Nanobody substitutions against bacterial large ribosomal subunit protein uL29

Target, uL29: MKASEARNKTVDELREELLNLRREQFNLRMQQGTGQLAKPAQVKVARRAIARIKTVLNEMAKAGNKA

Starting nanobody, numbered sequentially along the chain: EVQLVESGGGLVQAGDSLRLSCTASGRTSSFFYTAWFRQAPGKEREFVSVIIPAVGVTDYADSVRGRFSISADSAKNTVYLQMNSLKPEDTAVYYCAVKPAGTGRFILLSGSYDHWGQGTQVTVSS

Predicted complex (target, then binder):
């Protein structure tokens, strides 16, 4: 497998997981809004994971956009 | 078939360090997360740490943050958990597990992980 193909697969997986995590974050917010008990550890992990994956995707986009 | 083998557990004293290893074999190309969970007697299996080996993104449970460090060696299909400043409360069977990206399951939940190792015992005496 070429390096560019491995990078593209990784980018696709990161984007797919970002959607999954945003969906989970929405579900956690709905639980809080309906008076259901939210799990604090899940809230923190979702927030951190989303932020870190977004950062990595931005870094990979910059690396792929060389002059 | 995927196989995960944990190693590196043992009996140590409080304040000691151990390094656990999780080596994967078989069809490993579909895995995105590798995580460590632990289970103490009479308790539910709990999340310890997670890594995305392809990019080195990590996270930790609050109870181990600052003491444990997760890393990966993709050439060896191995993920490590460095456990420093061990406490009696860290006594448990430690399991590694793997999960693909984008399944509709959250990374803290043990039920989200497709494949598990057999576990390695860590015992920390006071």
């Amino acid at each position: 497998m070429k390096a560019s193909e491995a990078r593209n697969k990784t980018v696709d997986e990161l984007r797919e997981e970002l959607l999954n995590l945003r969906r989970e974050q929405f579900n956690l917010r709905m639980q809080q809004g309906t008076g259901q008990l939210a799990k604090p550890a899940q809230v923190k992990v979702a927030r951190r994971a989303i932020a870190r994956i977004k950062t990595v995707l931005n870094e990979m986009a910059k690396a792929g956009n060389k002059a | 078939e995927v196989q995960l083998v944990e190693s590196g557990g043992g009996l140590v004293q409080a304040g000691d360090s151990l390094r656990l290893s999780c080596t994967a074999s078989g069809r490993t190309s579909s895995f995105f997360y590798t995580a460590w969970f632990r289970q103490a007697p009479g308790k539910e299996r709990e999340f310890v740490s997670v890594i995305i080996p392809a990019v080195g993104v990590t996270d930790y449970a609050d109870s181990v943050r600052g003491r444990f460090s997760i890393s990966a060696d993709s050439a060896k299909n191995t993920v490590y958990l460095q456990m420093n400043s061990l406490k009696p409360e860290d006594t448990a069977v430690y399991y590694c597990a793997v999960k693909p990206a984008g399944t509709g399951r959250f990374i803290l939940l043990s039920g989200s992980y497709d494949h598990w190792g057999q576990g390695t015992q860590v015992t920390v005496s006071s």

All structures and binding effects described here were predicted by computation, and none is an experimental result.

Candidate 1. The binder's F at position 32, in CDR1, was changed to N. F32 had rested against target E13, L14 and E17. Predicted binding was greatly reduced, and the starting design remained the template. No reliable binding geometry emerged, probably because a small polar amide could not replace a ring covering L14 and the carbon stems of the glutamates.

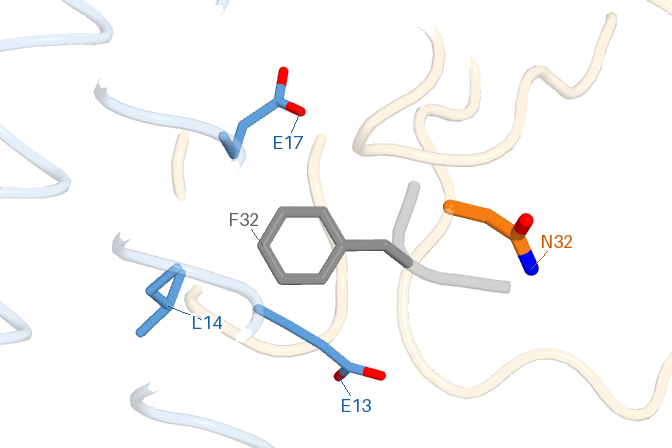
F to N at position 32 beside target E13, L14 and E17, with the old side chain in gray, the new one in orange and target residues in blue. Each close-up shows one of several predicted models, with close polar atoms joined by dashes; the description keeps to bonds found in a majority of the models.

Candidate 2. In CDR3, F to L at position 106 replaced a ring that touched target L21, E24, Q42, V45 and A46. The substitution was predicted to weaken binding and was dropped. L106 reached only target L28 and Q42, and the binder shifted. Binder A101 gained contact with target E17, but binder S29 lost its hydrogen bond to target K9, and binder D59 its packing on target R48 and salt bridge to R52. Leucine apparently gave up the ring's broad contact without offering a polar interaction in return.

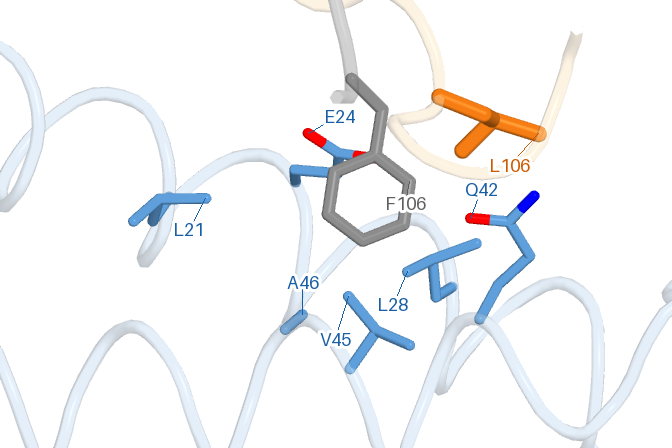
F to L at position 106, with target L21, E24, L28, Q42, V45 and A46.

Candidate 3. Y to H at position 33 in CDR1 was combined with R to K at position 105 in CDR3. Y33 had packed against and hydrogen-bonded to target E17, while R105 made a backbone hydrogen bond with target N20. The predicted effect was strongly negative, and neither substitution was kept. The binder could not be placed with confidence. The shorter histidine may have failed to reach E17, although the two changes were not tested separately.

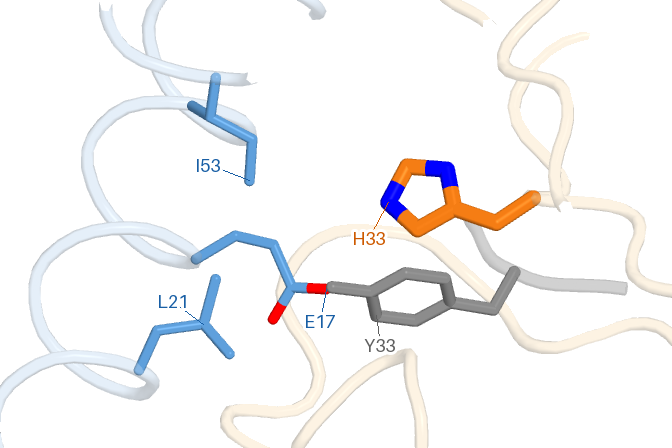
Y to H at position 33, with target E17, L21 and I53.

Candidate 4. G to Y at position 104 added a large side chain to a CDR3 residue that only grazed target N20. Predicted binding was essentially unchanged, so the template kept its glycine. Y104 formed a backbone hydrogen bond with N20 and lay against target R23. There seemed to be room for a ring here, but the added contacts brought no net benefit.

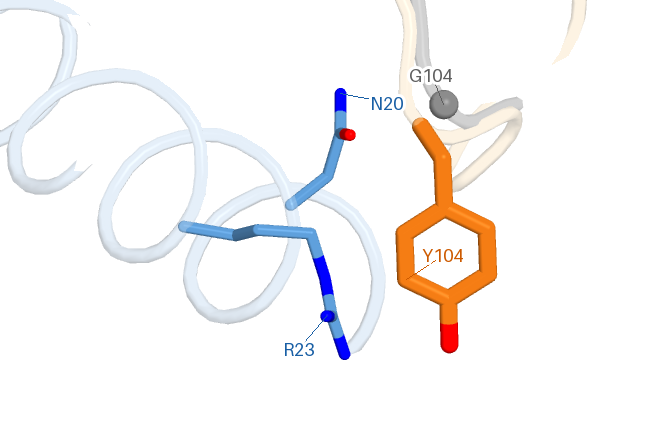
G to Y at position 104, with target N20 and R23.

Candidate 5. This candidate carried F to W at position 32 and L to R at position 108. F32 had covered target E13, L14 and E17, and L108, in CDR3, sat against target A41, Q42 and V45. The pair was predicted to destabilize the complex severely and was discarded. No dependable pose was found. Tryptophan may have been too large, or arginine unsuited to a largely nonpolar patch near target R48; either could account for the result.

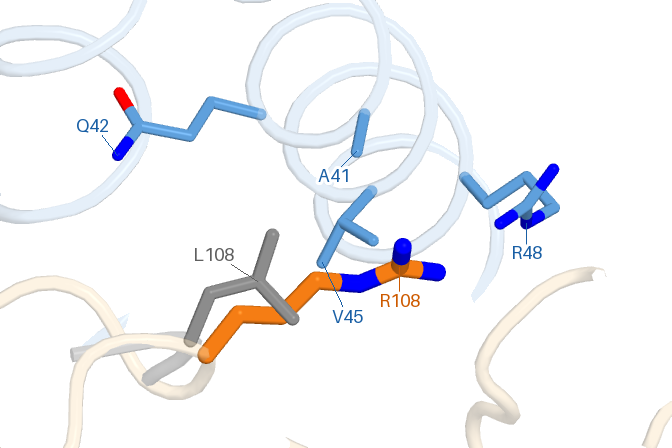
L to R at position 108, with the variant laid onto the earlier design's pose beside target A41, Q42, V45 and R48.

Candidate 6. R to S at position 105 shortened the residue whose backbone hydrogen-bonded to target N20. Predicted binding was improved, and this candidate became the template. S105 only brushed N20, and binder F106 lost contact with target L21, so the contacts did not explain the gain. Removing a long, flexible, charged side chain may have suited the loop.

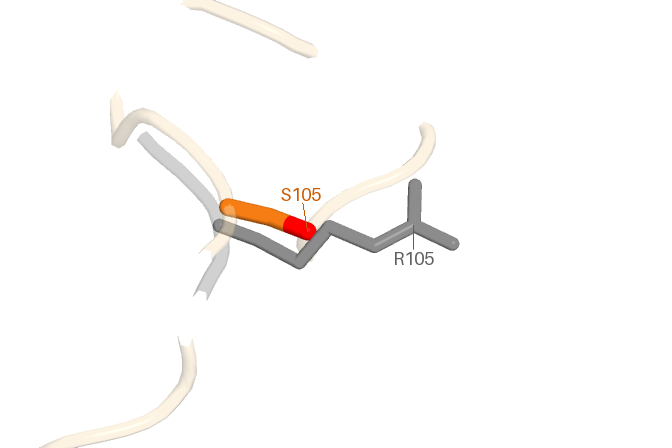
R to S at position 105, with no target residue close enough to be drawn.

Candidate 7. In CDR2, A at position 54, which had only marginal contact with target T10, was changed to F. This was predicted to impair binding greatly, and the template stood. The modelled complex had no trustworthy arrangement, which suggested that a phenyl ring did not fit in the space beside T10.

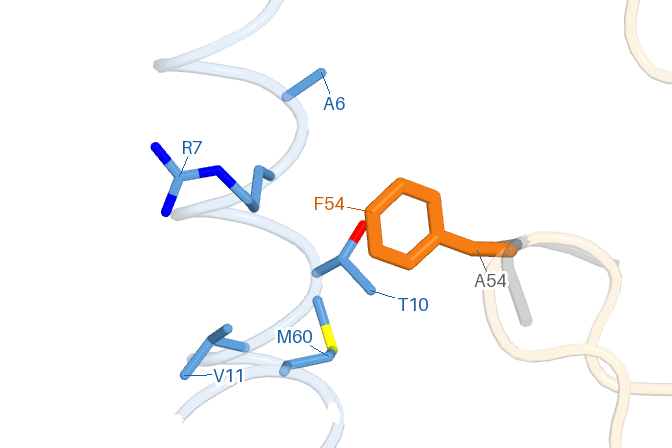
A to F at position 54, with the variant laid onto the earlier design's pose beside target A6, R7, T10, V11 and M60.

Candidate 8. S to T at position 29 added a methyl group to the CDR1 residue whose backbone hydrogen-bonded to target K9. Predicted binding stayed about the same, and S29 was retained. T29 made no consistent target contact. Binder F106 regained target L21, while binder D62 lost its salt bridge to target K44 and binder L108 lost target A41. The K9 and K44 interactions therefore appeared dispensable.

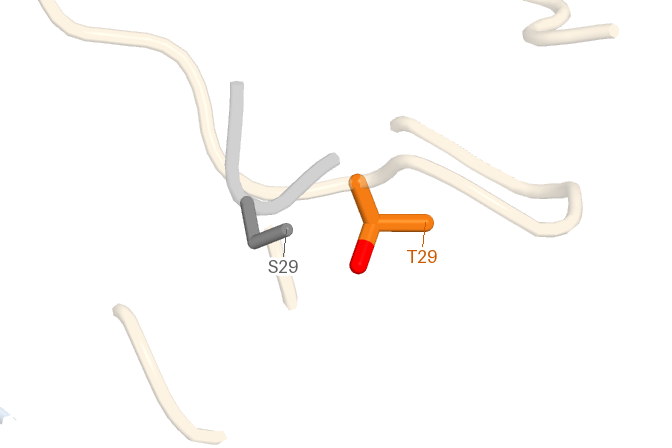
S to T at position 29, with the old binder laid onto the new pose and no target residue close enough to be drawn.

Candidate 9. G at position 102 in CDR3, which made a backbone hydrogen bond to target E17, was changed to N. The predicted effect was negative, so the glycine stayed. N102 kept that bond and also touched target E16, and binder F106 regained target L21. However, the binder's S29, D62 and A101 lost their contacts with target K9, K44 and E13, respectively. A side chain here may have disturbed how the loop sat against the helix.

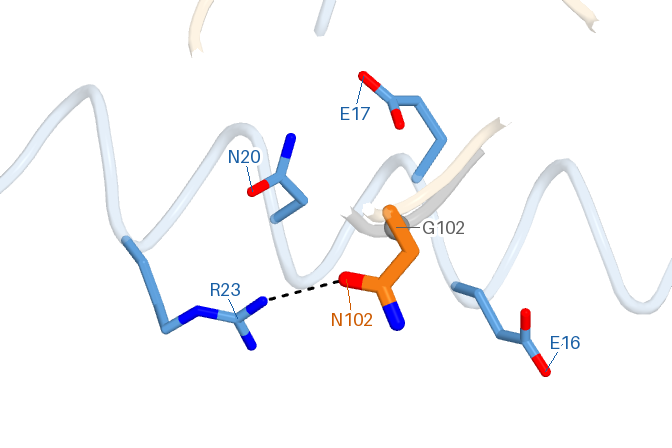
G to N at position 102, with target E16, E17, N20 and R23.

Candidate 10. G to Q at position 102 was paired with L to G at position 108. G102 had supplied a backbone bond to target E17, and L108 had covered target A41, Q42 and V45. Together they were predicted to weaken binding sharply, and both were dropped. No convincing complex was obtained. Crowding at 102 and lost nonpolar packing at 108 were both plausible causes.

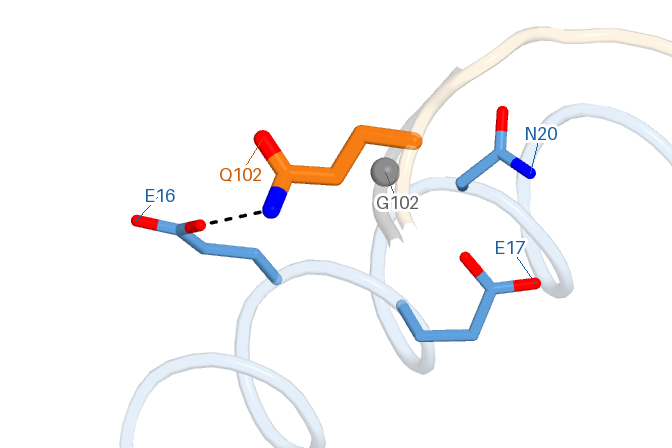
G to Q at position 102, with target E16, E17 and N20.

Candidate 11. K to L at position 99 removed a positive charge from a CDR3 residue in slight contact with target E17 and N20. Predicted binding was reduced, and the template kept K99. L99 had no persistent target contact, although binder S105 gained a backbone bond to N20 and binder F106 touched target L21 again. Those gains did not account for the outcome; the lysine may have complemented acidic E17 or supported the loop's shape.

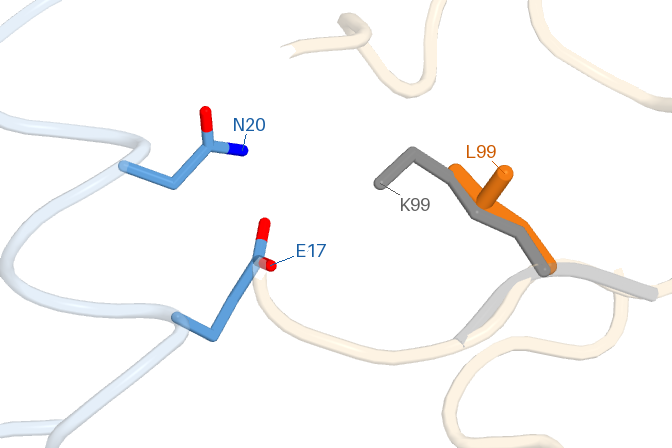
K to L at position 99, with target E17 and N20.

Candidate 12. G to Y at position 102 came with S to W at position 105. The glycine backbone had bonded to target E17, and the serine lay just within reach of target N20. The combination was predicted to destabilize the complex greatly and was not kept. The binder's placement became uncertain. Excess bulk would fit the earlier results at both positions, but neither ring could be blamed individually.

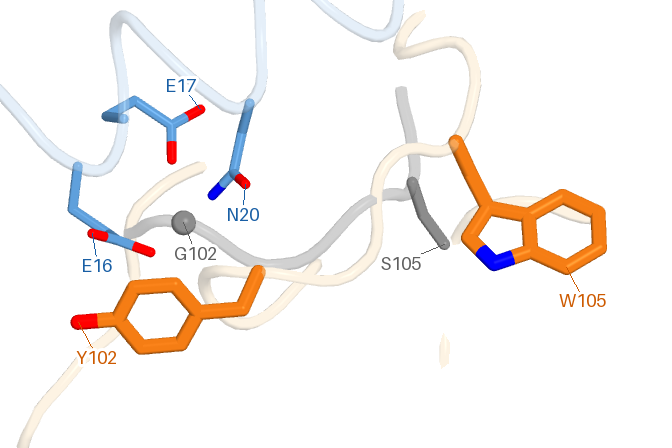
G to Y at position 102 and S to W at position 105, with target E16, E17 and N20.

Candidate 13. In CDR2, T to D at position 58 placed an acid on the residue whose backbone hydrogen-bonded to target R52. Predicted binding showed no real change, and T58 was retained. D58 preserved the bond, as a main-chain interaction would allow, but formed no salt bridge. Binder D59 and D62 lost theirs to target R52 and K44, respectively, so extra negative charge did not add ion pairs.

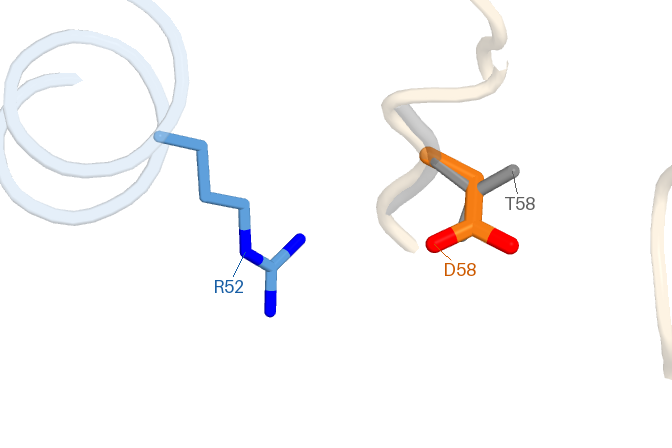
T to D at position 58, with target R52.

Candidate 14. F to S at position 106 was made together with S to A at position 112, both in CDR3. In this template F106 touched target E24, Q42 and A46, whereas S112 had no regular target contact. The pair was predicted to strengthen binding, and both substitutions entered the template. S106 hydrogen-bonded to E24 and still touched Q42, while A112 remained off the interface. A hydroxyl may suit the glutamate better than a nonpolar side chain does, though an indirect contribution from A112 could not be excluded.

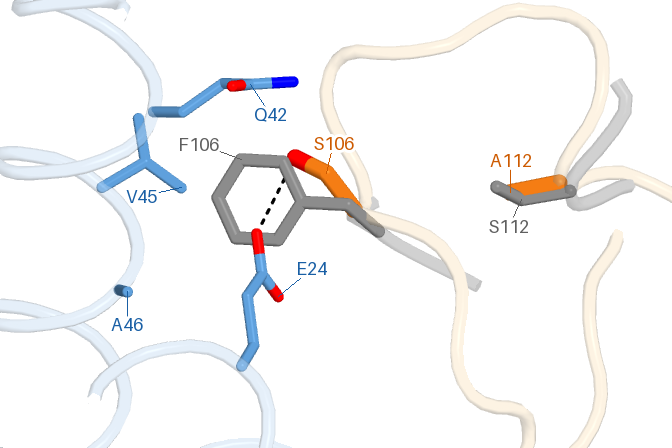
F to S at position 106 and S to A at position 112, with target E24, Q42, V45 and A46.

Candidate 15. V to Y at position 55 enlarged a CDR2 residue nestled against target L14 and V56. The predicted effect was strongly negative, and the valine stayed. No credible pose remained. This nonpolar site probably fitted a compact side chain and could not accommodate tyrosine's ring and hydroxyl.

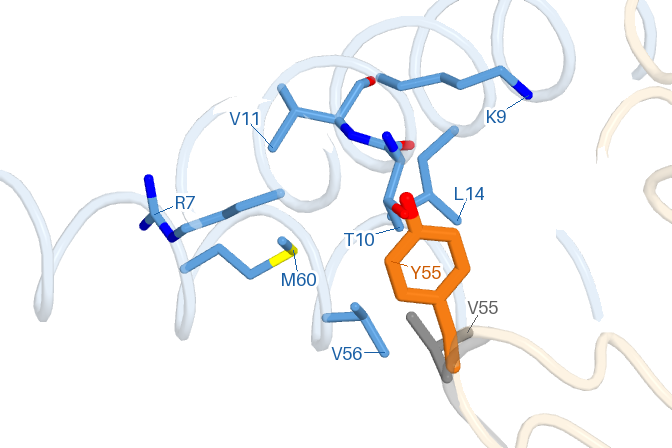
V to Y at position 55, with the variant laid onto the earlier design's pose beside target R7, K9, T10, V11, L14, V56 and M60.

Candidate 16. F to I at position 31 altered a CDR1 residue that made no sustained contact with the target. The substitution was predicted to improve binding and was carried into the template. I31 did not engage the target either, so the contacts offered no explanation. An effect on the loop that presents binder F32 and Y33 was one possibility.

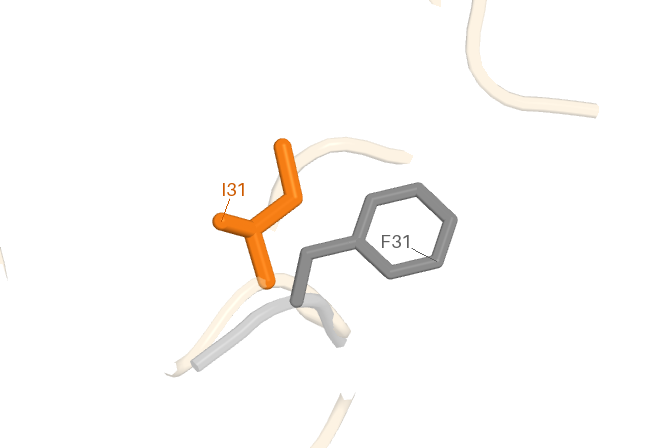
F to I at position 31, with no target residue close enough to be drawn.

Candidate 17. T to S at position 58 was combined with S to F at position 106. T58 had bonded to target R52 through its backbone, and S106 had hydrogen-bonded to target E24 and touched Q42. Predicted binding was reduced, leaving the template as it was. S58 kept the backbone bond. F106 lay against target E24, Q42, V45 and A46 without the hydrogen bond, and binder L108 lost target A41. This supported a preference for serine at 106, although the change at 58 prevented a clean comparison.

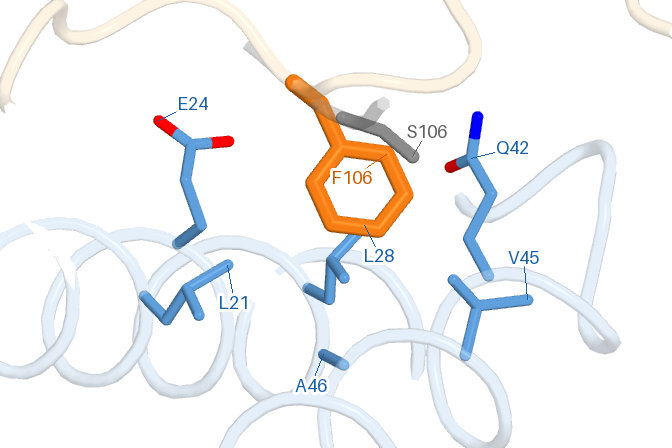
S to F at position 106, with target L21, E24, L28, Q42, V45 and A46.

Candidate 18. D to K at position 59 reversed the charge of the CDR2 residue that formed salt bridges with target R48 and R52. It was predicted to impair binding severely and was not adopted. The binder had no well-defined position, most likely because attraction to the arginines had turned into repulsion.

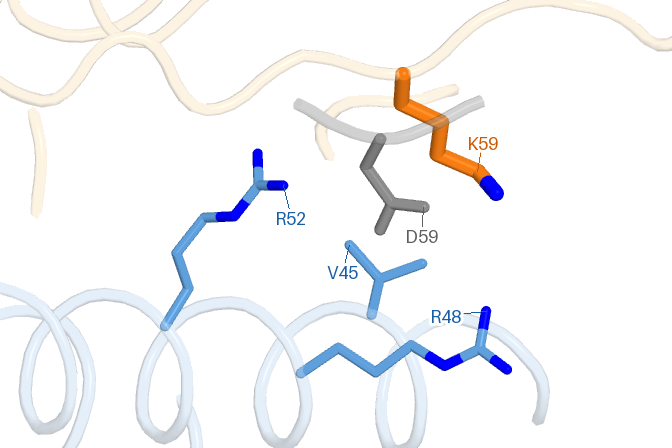
D to K at position 59, with target V45, R48 and R52.

The best design was candidate 16, which carried F to I at position 31, R to S at 105, F to S at 106 and S to A at 112. Its predicted binding was greatly improved over the start, and its interface was modelled with confidence.

Final nanobody: EVQLVESGGGLVQAGDSLRLSCTASGRTSSIFYTAWFRQAPGKEREFVSVIIPAVGVTDYADSVRGRFSISADSAKNTVYLQMNSLKPEDTAVYYCAVKPAGTGSSILLSGAYDHWGQGTQVTVSS

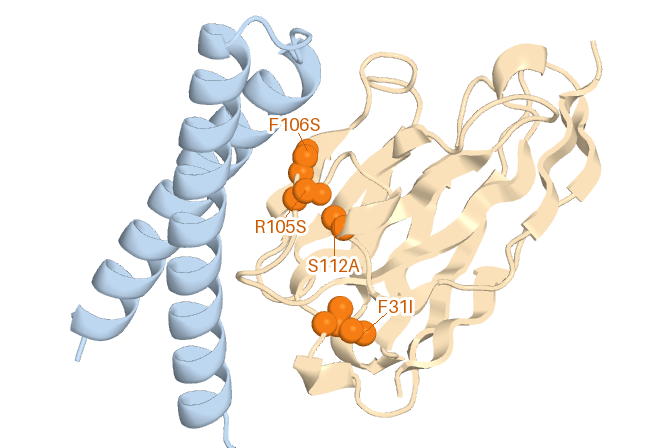
The whole final complex, with the target in pale blue, the binder in pale orange and side chains that differ from the start as orange spheres.

Overall, the predictions favored a binder that covered the target's nonpolar helical surfaces and matched the charges around them. The clearest requirements, each from a single substitution, were at binder positions 32, 55 and 59: phenylalanine over target E13, L14 and E17, a compact nonpolar residue against target L14 and V56, and an acid facing target R48 and R52. Binder Y33 and the G102 backbone held target E17, and binder L108 covered target A41, Q42 and V45, although 33 and 108 were only changed in pairs. Binder I52, V57 and I107, against target I53, R52 and V45 respectively, were never varied.

The predictions also favored small residues at binder positions 54, 102 and 105, lysine at 99, isoleucine at 31 and, less certainly, serine at 106 to hydrogen-bond with target E24. Positions 29, 58 and 104 tolerated the single substitutions tried without benefiting. The changes to avoid, on these predictions, were aromatic bulk at 54 or 55, a side chain at 102, a small polar residue at 32, leucine at 99 or 106, and positive charge at 59. Added contacts alone were a poor guide to predicted binding.